Scientist: A tyrosine on one of the target's loops sits between both helices of our 88-residue minibinder. The target is a DUF5004 domain-containing protein from Sphingobacterium.

Target: MLKKLLVIGFCISLMSCNDDSVVNPLDVKQTVASELKNTVWTPTYAASNESGTHVREDVSKAYFSKVKFVDDVVELTARSGGVVRYGYDITNADNATSIPDPLQITVKTNYANLIFTVPRNYSDMEMYLKIKEDAPLFYEARYQK

Starting binder: SEIAKVIKKYNKKIKKLEIKIKKVKKEMKEVKKKIKKSKDEEEKEELEEEYEELEKEAYKLIFKGFATEAQMMQEVDELKQKEKEQQQ

Predicted starting complex, target first:
């Protein structure tokens, strides 16, 4: 009982005091989400993993024709025209004191994880598929604003 | 309702795909264990080829799952728009 009251008051005081130059993880995620908000990304090429290397293929082979960040979700437009929506997390910012470069954005689905890597200047975005926790990343496509 | 029937139809397809994906992921895990335990380079090469084929099948099924969900949402959105127009 006593621990909960003391922790709340003490943590608030400590959180406010020392770090004009240090960005905490919540601020990093909120900053990145604000910068991603309303951005629309279209594929520049798809990839295939023939013989263990990335081979550039025509953009028509990218599974999603559009990626849009809308508030706390990412919208993925399938080539058939329908849109699926998932929550996302900036997974390399969980313990960050500065905005990571590149950003790693994870979308968990019932099928697999989608991993987006985005340089800090937002010059491009690469999407990877991770089938299971111990599987290597499968590079699927590259996107641009 | 008509929307509920569409969702039920696509949810059946999605559940079947999820089961297939889980099965392929399980097979991939088992093959990976065999690769780690193998001391025979020819056996390892055969197992790695099997793993690659399972991986290709998993990607096909996963993106079919995404496509199926997208198709469901498109049909639901079309029905919602039709109902809105009929209420005016």
């Amino acid at each position: 009982m006593l621990k909960k009251l003391l922790v709340i008051g003490f943590c608030i005081s400590l959180m406010s005091c020392n770090d004009d130059s240090v960005v905490n993880p919540l601020d990093v995620k909120q900053t990145v989400a604000s910068e991603l908000k309303n951005t629309v990304w279209t594929p520049t090429y798809a990839a295939s993993n023939e013989s263990g290397t990335h081979v550039r293929e025509d953009v028509s082979k990218a599974y999603f024709s559009k990626v849009k960040f809308v508030d706390d979700v990412v919208e993925l437009t399938a080539r058939s025209g329908g849109v699926v929506r998932y929550g996302y997390d900036i997974t390399n910012a969980d313990n960050a004191t500065s905005i990571p470069d590149p950003l790693q954005i994870t979308v968990k689905t019932n099928y697999a994880n989608l991993i987006f890597t985005v340089p800090r200047n937002y010059s491009d975005m690469e999407m990877y598929l991770k089938i299971k926790e111990d599987a290597p990343l499968f590079y699927e496509a590259r996107y641009q604003k | 309702s008509e929307i509920a029937k569409v969702i039920k139809k696509y949810n059946k397809k999605i559940k079947k795909l999820e089961i297939k994906i889980k099965k392929v992921k399980k097979e991939m895990k088992e093959v990976k264990k065999k690769i780690k335990k193998s001391k025979d380079e020819e056996e390892k090469e055969e197992l790695e080829e099997e793993y690659e084929e399972l991986e290709k099948e998993a990607y096909k099924l996963i993106f079919k799952g995404f496509a199926t969900e997208a198709q469901m949402m498109q049909e639901v959105d079309e029905l919602k728009q039709k109902e809105k127009e009929q209420q005016q």

Colleague: That is the target's Tyr111. All structures and binding outcomes here are computed, not measured. Each step starts from the best design so far, and its swaps are kept only if the prediction improves.

Scientist: Take I62W with A70I, both on the binder's second helix. Ile62 rests against the target's Tyr111, Ala112, Leu129 and Ile131, and Ala70 against its Gly82. Does the binder stick better?

Colleague: No, predicted binding is far worse, with no reliable placement on the target. Both side chains grow, so either may crowd the interface.

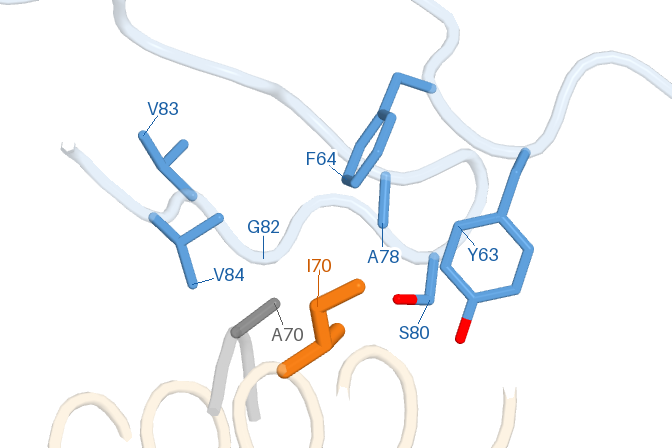
A70I near the target's Gly82, Val83 and Val84, with the old side chain gray, the new one orange and target residues blue. In every panel, a dashed line is a polar contact in that particular model; only those that persist from model to model count as bonds in the text.

Scientist: Do I62T and Q74H help or harm? Ile62 has those same partners, and Gln74 grazes the target's Ser80, Gly81 and Gly82.

Colleague: They harm predicted binding. His74 grazes the same residues, while Thr62 keeps only Tyr111 and Leu129. Its hydroxyl may be uncomfortable in that greasy patch.

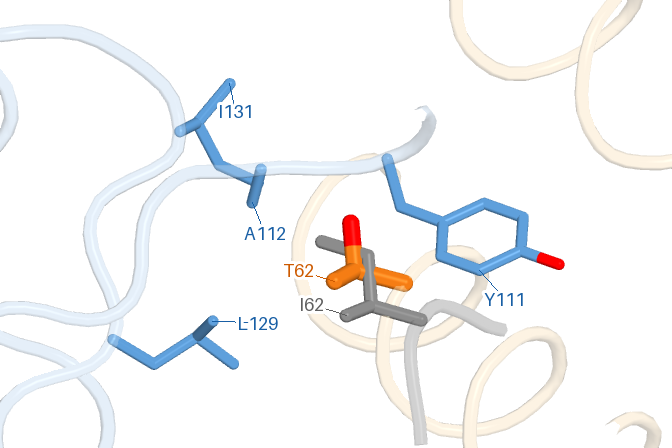
I62T with the target's Tyr111, Ala112, Leu129 and Ile131.

Scientist: Next come K25H, E69K and A70K. Lys25, on the first helix, hydrogen-bonds to the target backbone at Tyr111 and Ile131. Glu69 bonds to the target's Tyr86 and Tyr111, and Ala70 meets its Gly82. Is affinity gained or lost?

Colleague: Much is predicted lost, and the docking becomes uncertain. Histidine lacks lysine's reach, and lysine cannot accept hydrogen bonds as glutamate does, though any of the three could be responsible.

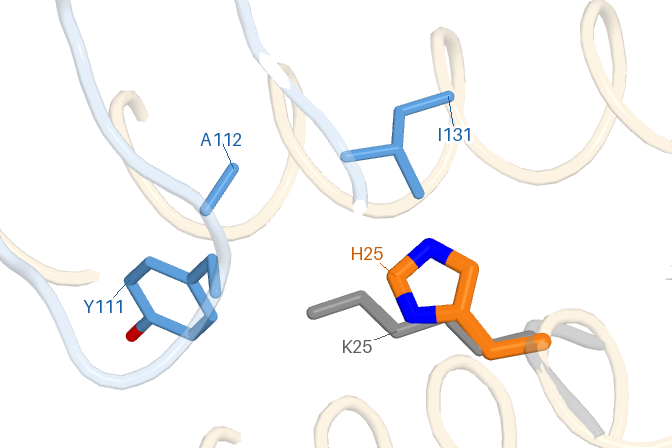
K25H laid onto the earlier design's pose, beside the target's Tyr111, Ala112 and Ile131.

Scientist: Do M73R and Q74E compromise binding? Met73 only brushes the target's Val83, and Gln74 its Ser80 to Gly82.

Colleague: Yes, the prediction worsens. Glu74 stays peripheral, but Arg73 lands near the target's Arg85, where like charges probably repel.

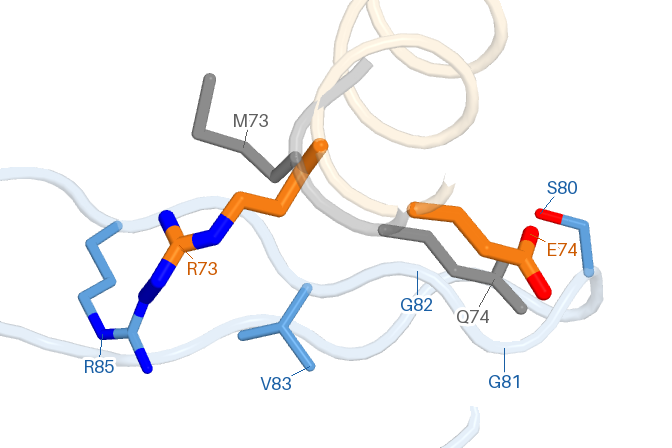
Q74E and M73R near the target's Ser80, Gly82, Val83 and Arg85.

Scientist: What about I14V with I62A? Ile14 hardly reaches the target's Tyr111, while Ile62 has its four partners. Any tighter?

Colleague: No, predicted binding stays roughly where it was, so the starting design stands. Val14 settles against Tyr111, and Ala62 keeps only that ring. Isoleucine's bulk seems dispensable.

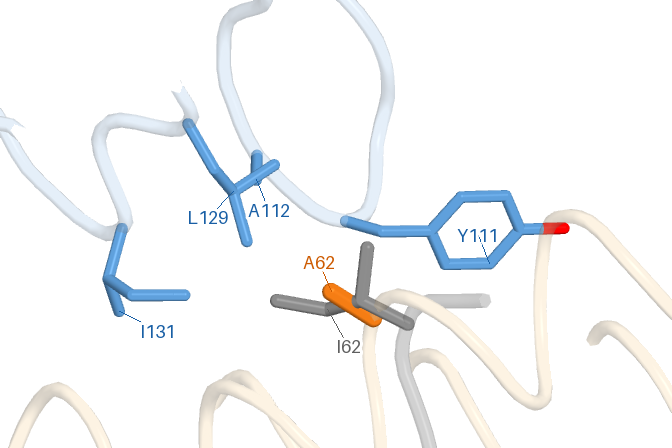
I62A with the target's Tyr111, Ala112, Leu129 and Ile131.

Scientist: Tell me plainly whether E55T and Y59T help or harm. Glu55 skims the target's Ile131 and Pro136, and Tyr59 lies against its Leu129, Ile131 and Phe138.

Colleague: They help in the prediction, and both carry forward. Thr55 rests on Pro136 and Phe138, and Thr59 retains Leu129. The binder's Lys32 and Tyr51 now reach the target's Asp134, Tyr51 with a hydrogen bond. Shorter side chains may let that loop come closer.

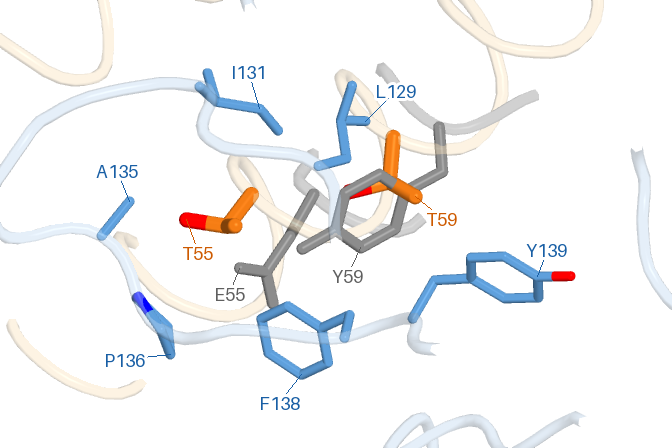
Y59T and E55T with the target's Leu129, Ile131, Pro136 and Phe138.

Scientist: Now K56R, F63Y and F66K. Lys56 touches the target's Glu50 and Phe138, and Phe63 its Tyr63, Leu129 and Tyr139. Phe66 nestles among the target's Phe64, Tyr86, Thr109, Tyr111 and Leu114. Does affinity rise or fall?

Colleague: Predicted affinity falls sharply, and no dependable complex emerges. Burying lysine's charge in that largely hydrophobic pocket is the likeliest cause, though it isn't isolated.

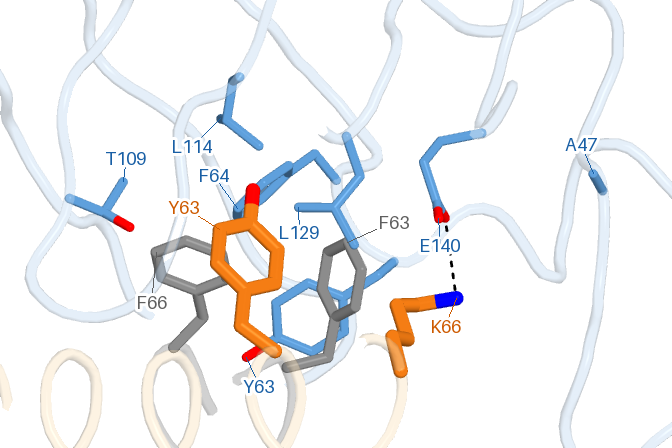
F63Y and F66K among the target's Tyr63, Phe64, Leu114 and Leu129.

Scientist: Do Y51S, T55I and E69G compromise binding? Tyr51 bonds to the target's Asp134 and covers its Ala135 and Pro136. Thr55 meets the target's Pro136 and Phe138, and Glu69 bonds to its Tyr86 and Tyr111.

Colleague: Yes, modelled binding weakens. Ser51 loses steady contact, Ile55 keeps only Pro136, and Gly69 merely brushes the target's Val84. Losing hydrogen bonds at both ends of the interface probably matters.

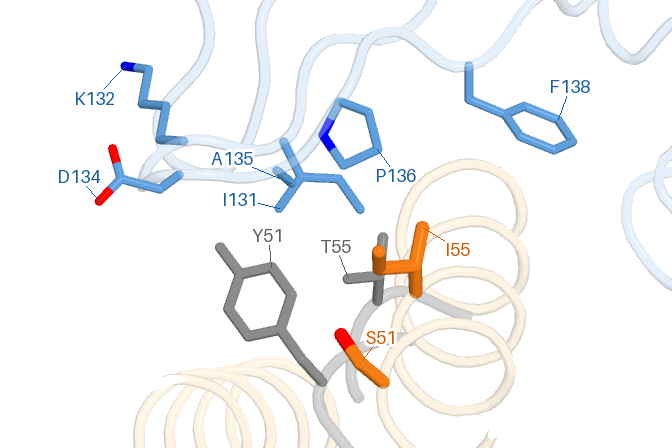
T55I and Y51S near the target's Asp134, Ala135, Pro136 and Phe138.

Scientist: Consider I21V, M28I and E52K. Ile21 leans on the target's Tyr111, Met28 on its Ile131 and Lys132, and Glu52 on its Phe138. Do they improve the grip?

Colleague: No, it is predicted to be worse. Val21 keeps Tyr111, but Ile28 and Lys52 only graze Ile131 and Phe138 respectively, and the binder's Lys32 leaves the target's Asp134. Methionine's long, flexible chain may bridge a gap that isoleucine cannot.

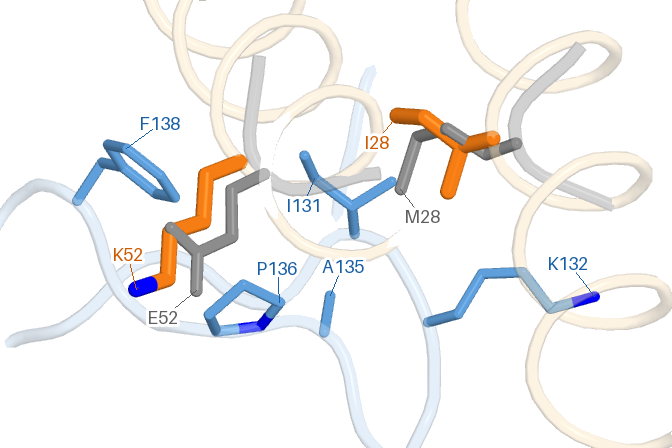
M28I and E52K near the target's Ile131, Lys132 and Phe138.

Scientist: Y51K and F63M: help or harm? Tyr51 holds the target's Asp134 to Pro136, and Phe63 touches its Tyr63, Leu129 and Tyr139.

Colleague: Harm, by the prediction. Met63 keeps all those partners, whereas Lys51 scarcely reaches Asp134. An opposite charge seems a poor substitute for a ring that both packs and hydrogen-bonds, although Met63 may contribute too.

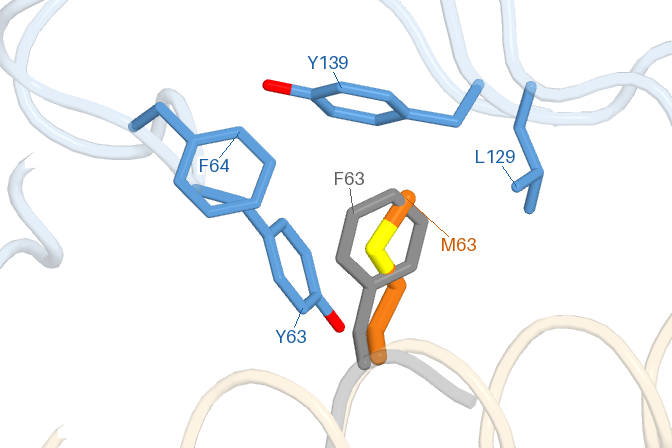
F63M with the target's Tyr63, Phe64, Leu129 and Tyr139.

Scientist: How does affinity fare with E52Q and F66G? Glu52 touches the target's Phe138, and Phe66 fills the pocket beside its Tyr111.

Colleague: It is predicted to drop steeply, leaving no trustworthy pose. Glutamine is a mild change, so suspicion falls on glycine, which would empty the pocket and could loosen the helix.

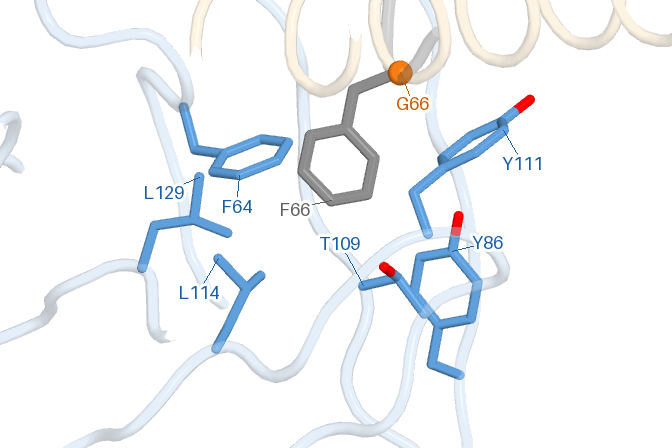
F66G among the target's Phe64, Tyr86, Tyr111 and Leu114.

Scientist: Does pairing K56R with I62A compromise binding? Lys56 lies against the target's Glu50 and Phe138, and Ile62 against its Tyr111, Leu129 and Ile131.

Colleague: It doesn't; it strengthens predicted binding, and both swaps stay. Arg56 keeps its partners and adds a hydrogen bond to the backbone of the target's Asn49. Ala62 makes only light contact, while the binder's Glu18 bonds to the target's Asn110. Arginine's reach or a closer seating may explain it, and K56R now looks an unlikely cause of the earlier collapse.

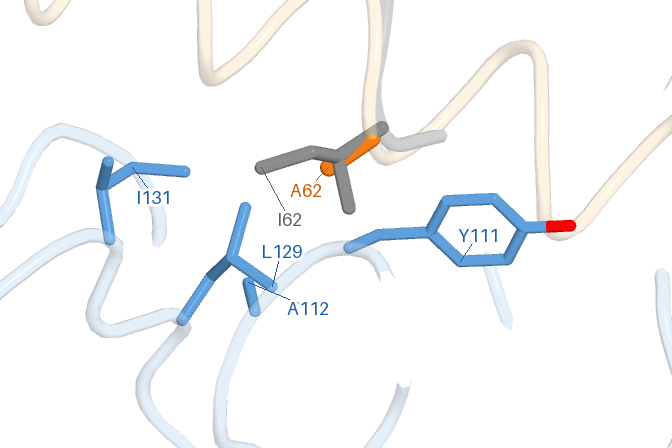
I62A beside the target's Tyr111, Ala112, Leu129 and Ile131.

Scientist: Do E52N, A67M and M73N make it stick better? Glu52 now just skims the target's Pro136 and Phe138, Ala67 has no steady partner, and Met73 rests on the target's Val83.

Colleague: Yes, predicted binding improves, and all three join the best design so far. Asn52 lies against Phe138, Met67 reaches the target's Tyr63, Phe64 and Ala78, and Asn73 bonds to Val83's backbone. The backbone of the binder's Gly65 also bonds to the target's Tyr111. Covering unused hydrophobic surface plausibly helps, but the swaps share the credit.

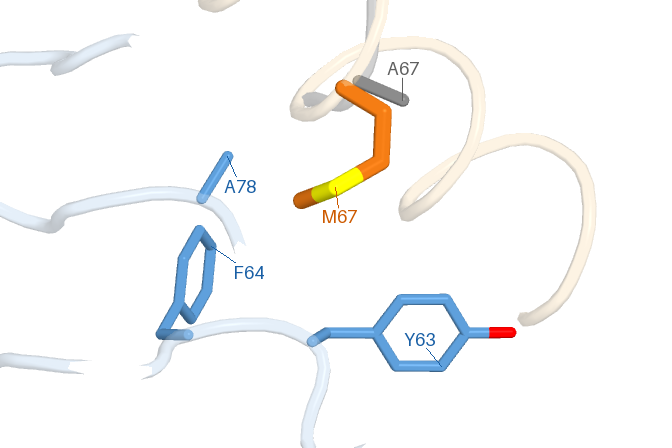
A67M with the target's Tyr63, Phe64 and Ala78.

Scientist: Next are R56S, A62V and Q74Y. Arg56 bonds to the target's Asn49 and touches its Glu50, Gly52 and Phe138. Ala62 meets the target's Tyr111, and Gln74 its Gly82. Helpful or harmful?

Colleague: Harmful, as modelled. Val62 and Tyr74 touch more of the target, but Ser56 keeps only Phe138, and the hydrogen bonds from the binder's Glu18 and Gly65 vanish. The added packing apparently cannot repay those losses.

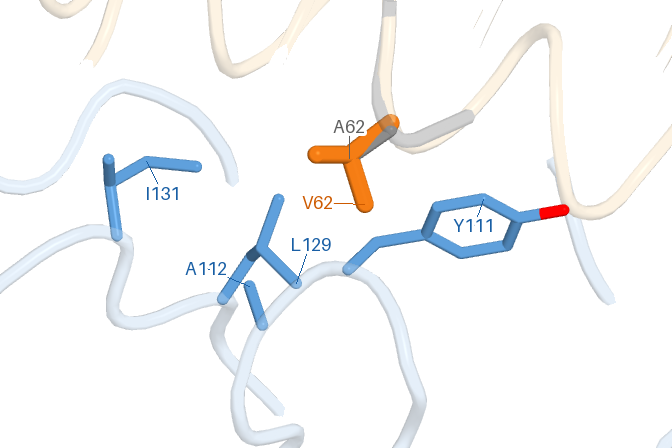
A62V with the target's Tyr111, Ala112, Leu129 and Ile131.

Scientist: Do K60Y, F66W and N73Q gain or lose affinity? Lys60 touches the target's Glu50, Phe66 occupies its pocket, and Asn73 bonds to the target's Val83.

Colleague: They lose predicted affinity. Trp66 adds the target's Ala112 and Leu129 and bonds to its Thr109. Yet Tyr60 finds no lasting partner, and Gln73 and the binder's Gly65 lose their hydrogen bonds. The larger ring may wedge the surfaces apart, or the other swaps may be responsible.

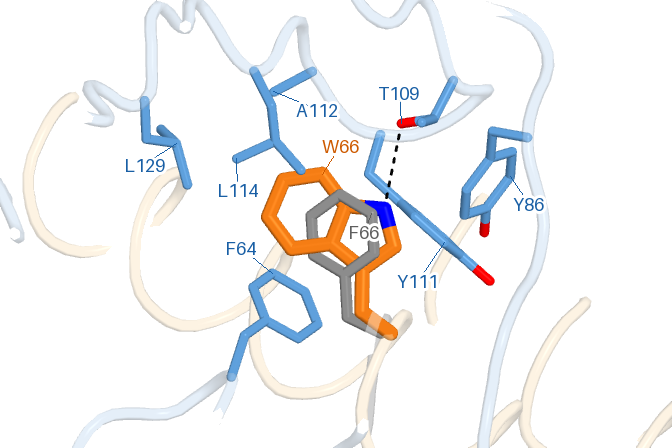
F66W among the target's Phe64, Thr109, Tyr111, Ala112 and Leu129.

Scientist: Do F66L and E69D compromise binding? Phe66 is in that pocket, and Glu69 touches the target's Val84 and bonds to its Tyr86 and Tyr111.

Colleague: No, predicted binding is intact, though no better, so neither stays. Leu66 keeps its pocket partners except the target's Leu114, and Asp69 still bonds to Tyr111. Preserving a hydrophobe and an acid seems enough.

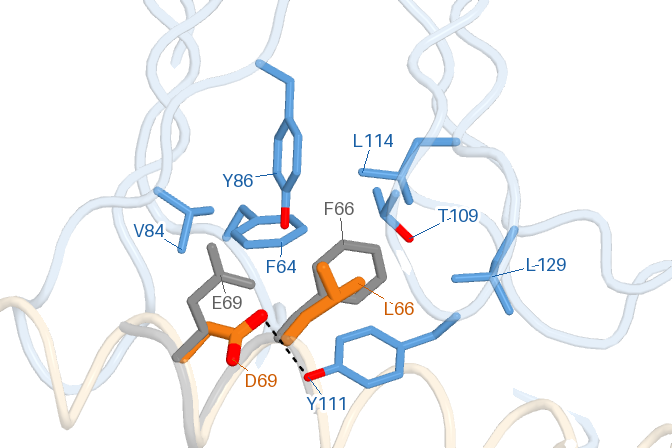
F66L and E69D with the target's Phe64, Tyr86, Tyr111 and Leu114.

Scientist: Take N52G, T59N and E69Y. Asn52 touches the target's Phe138, Thr59 its Glu50 and Leu129, and Glu69 bonds to its two tyrosines. Does the binder hold better?

Colleague: No, predicted binding is far worse. Gly52 loses contact, polar Asn59 sits against the target's Leu129, Ile131 and Phe138, and Tyr69 touches its Val84 and Tyr86 without hydrogen bonds. The binder's Tyr51 and Thr55 also lose packing. Lost bonds and a partly buried amide could both be costly.

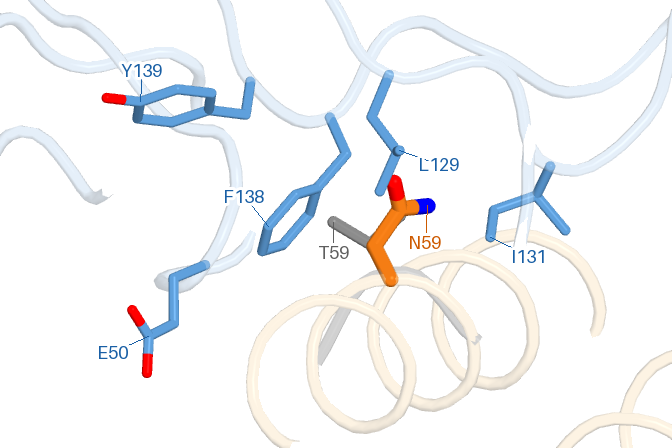
T59N with the target's Glu50, Leu129, Ile131 and Phe138.

Scientist: Which design is best overall?

Colleague: The one carrying E52N, E55T, K56R, Y59T, I62A, A67M and M73N. It is predicted to bind far better than the start, with a confidently modelled interface.

Final binder: SEIAKVIKKYNKKIKKLEIKIKKVKKEMKEVKKKIKKSKDEEEKEELEEEYNELTREATKLAFKGFMTEAQMNQEVDELKQKEKEQQQ

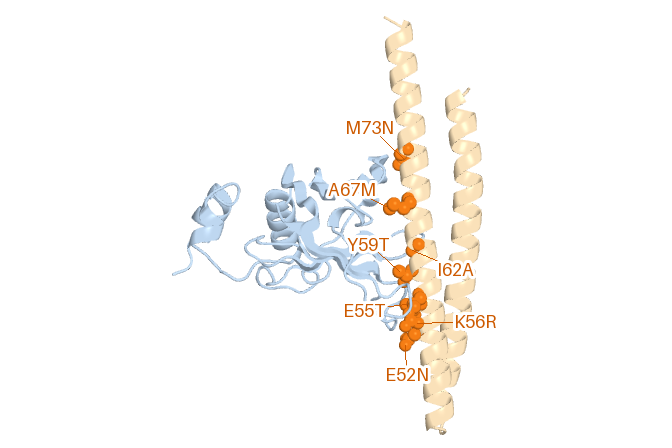
The final complex, with the target pale blue, the binder pale orange and side chains that differ from the start as orange spheres.

Scientist: So what does this target want from a binder?

Colleague: The predictions favor a hydrophobic center on the second helix: phenylalanine or leucine at 66, flanked by Phe63 and Met67. They favor compact side chains, threonine at 55 and 59 and alanine at 62 and 70. Hydrogen bonds surround that center, from an acid at 69, Tyr51, Arg56 and Asn73, while the first helix supplies Glu18, Lys25 and Met28's packing.

Because swaps came in groups, these preferences are inferences. The predictions argue against charge or glycine at 66, bulky replacements at 62 and 70, a positive charge at 73 beside the target's Arg85, and trading hydrogen bonds for extra packing.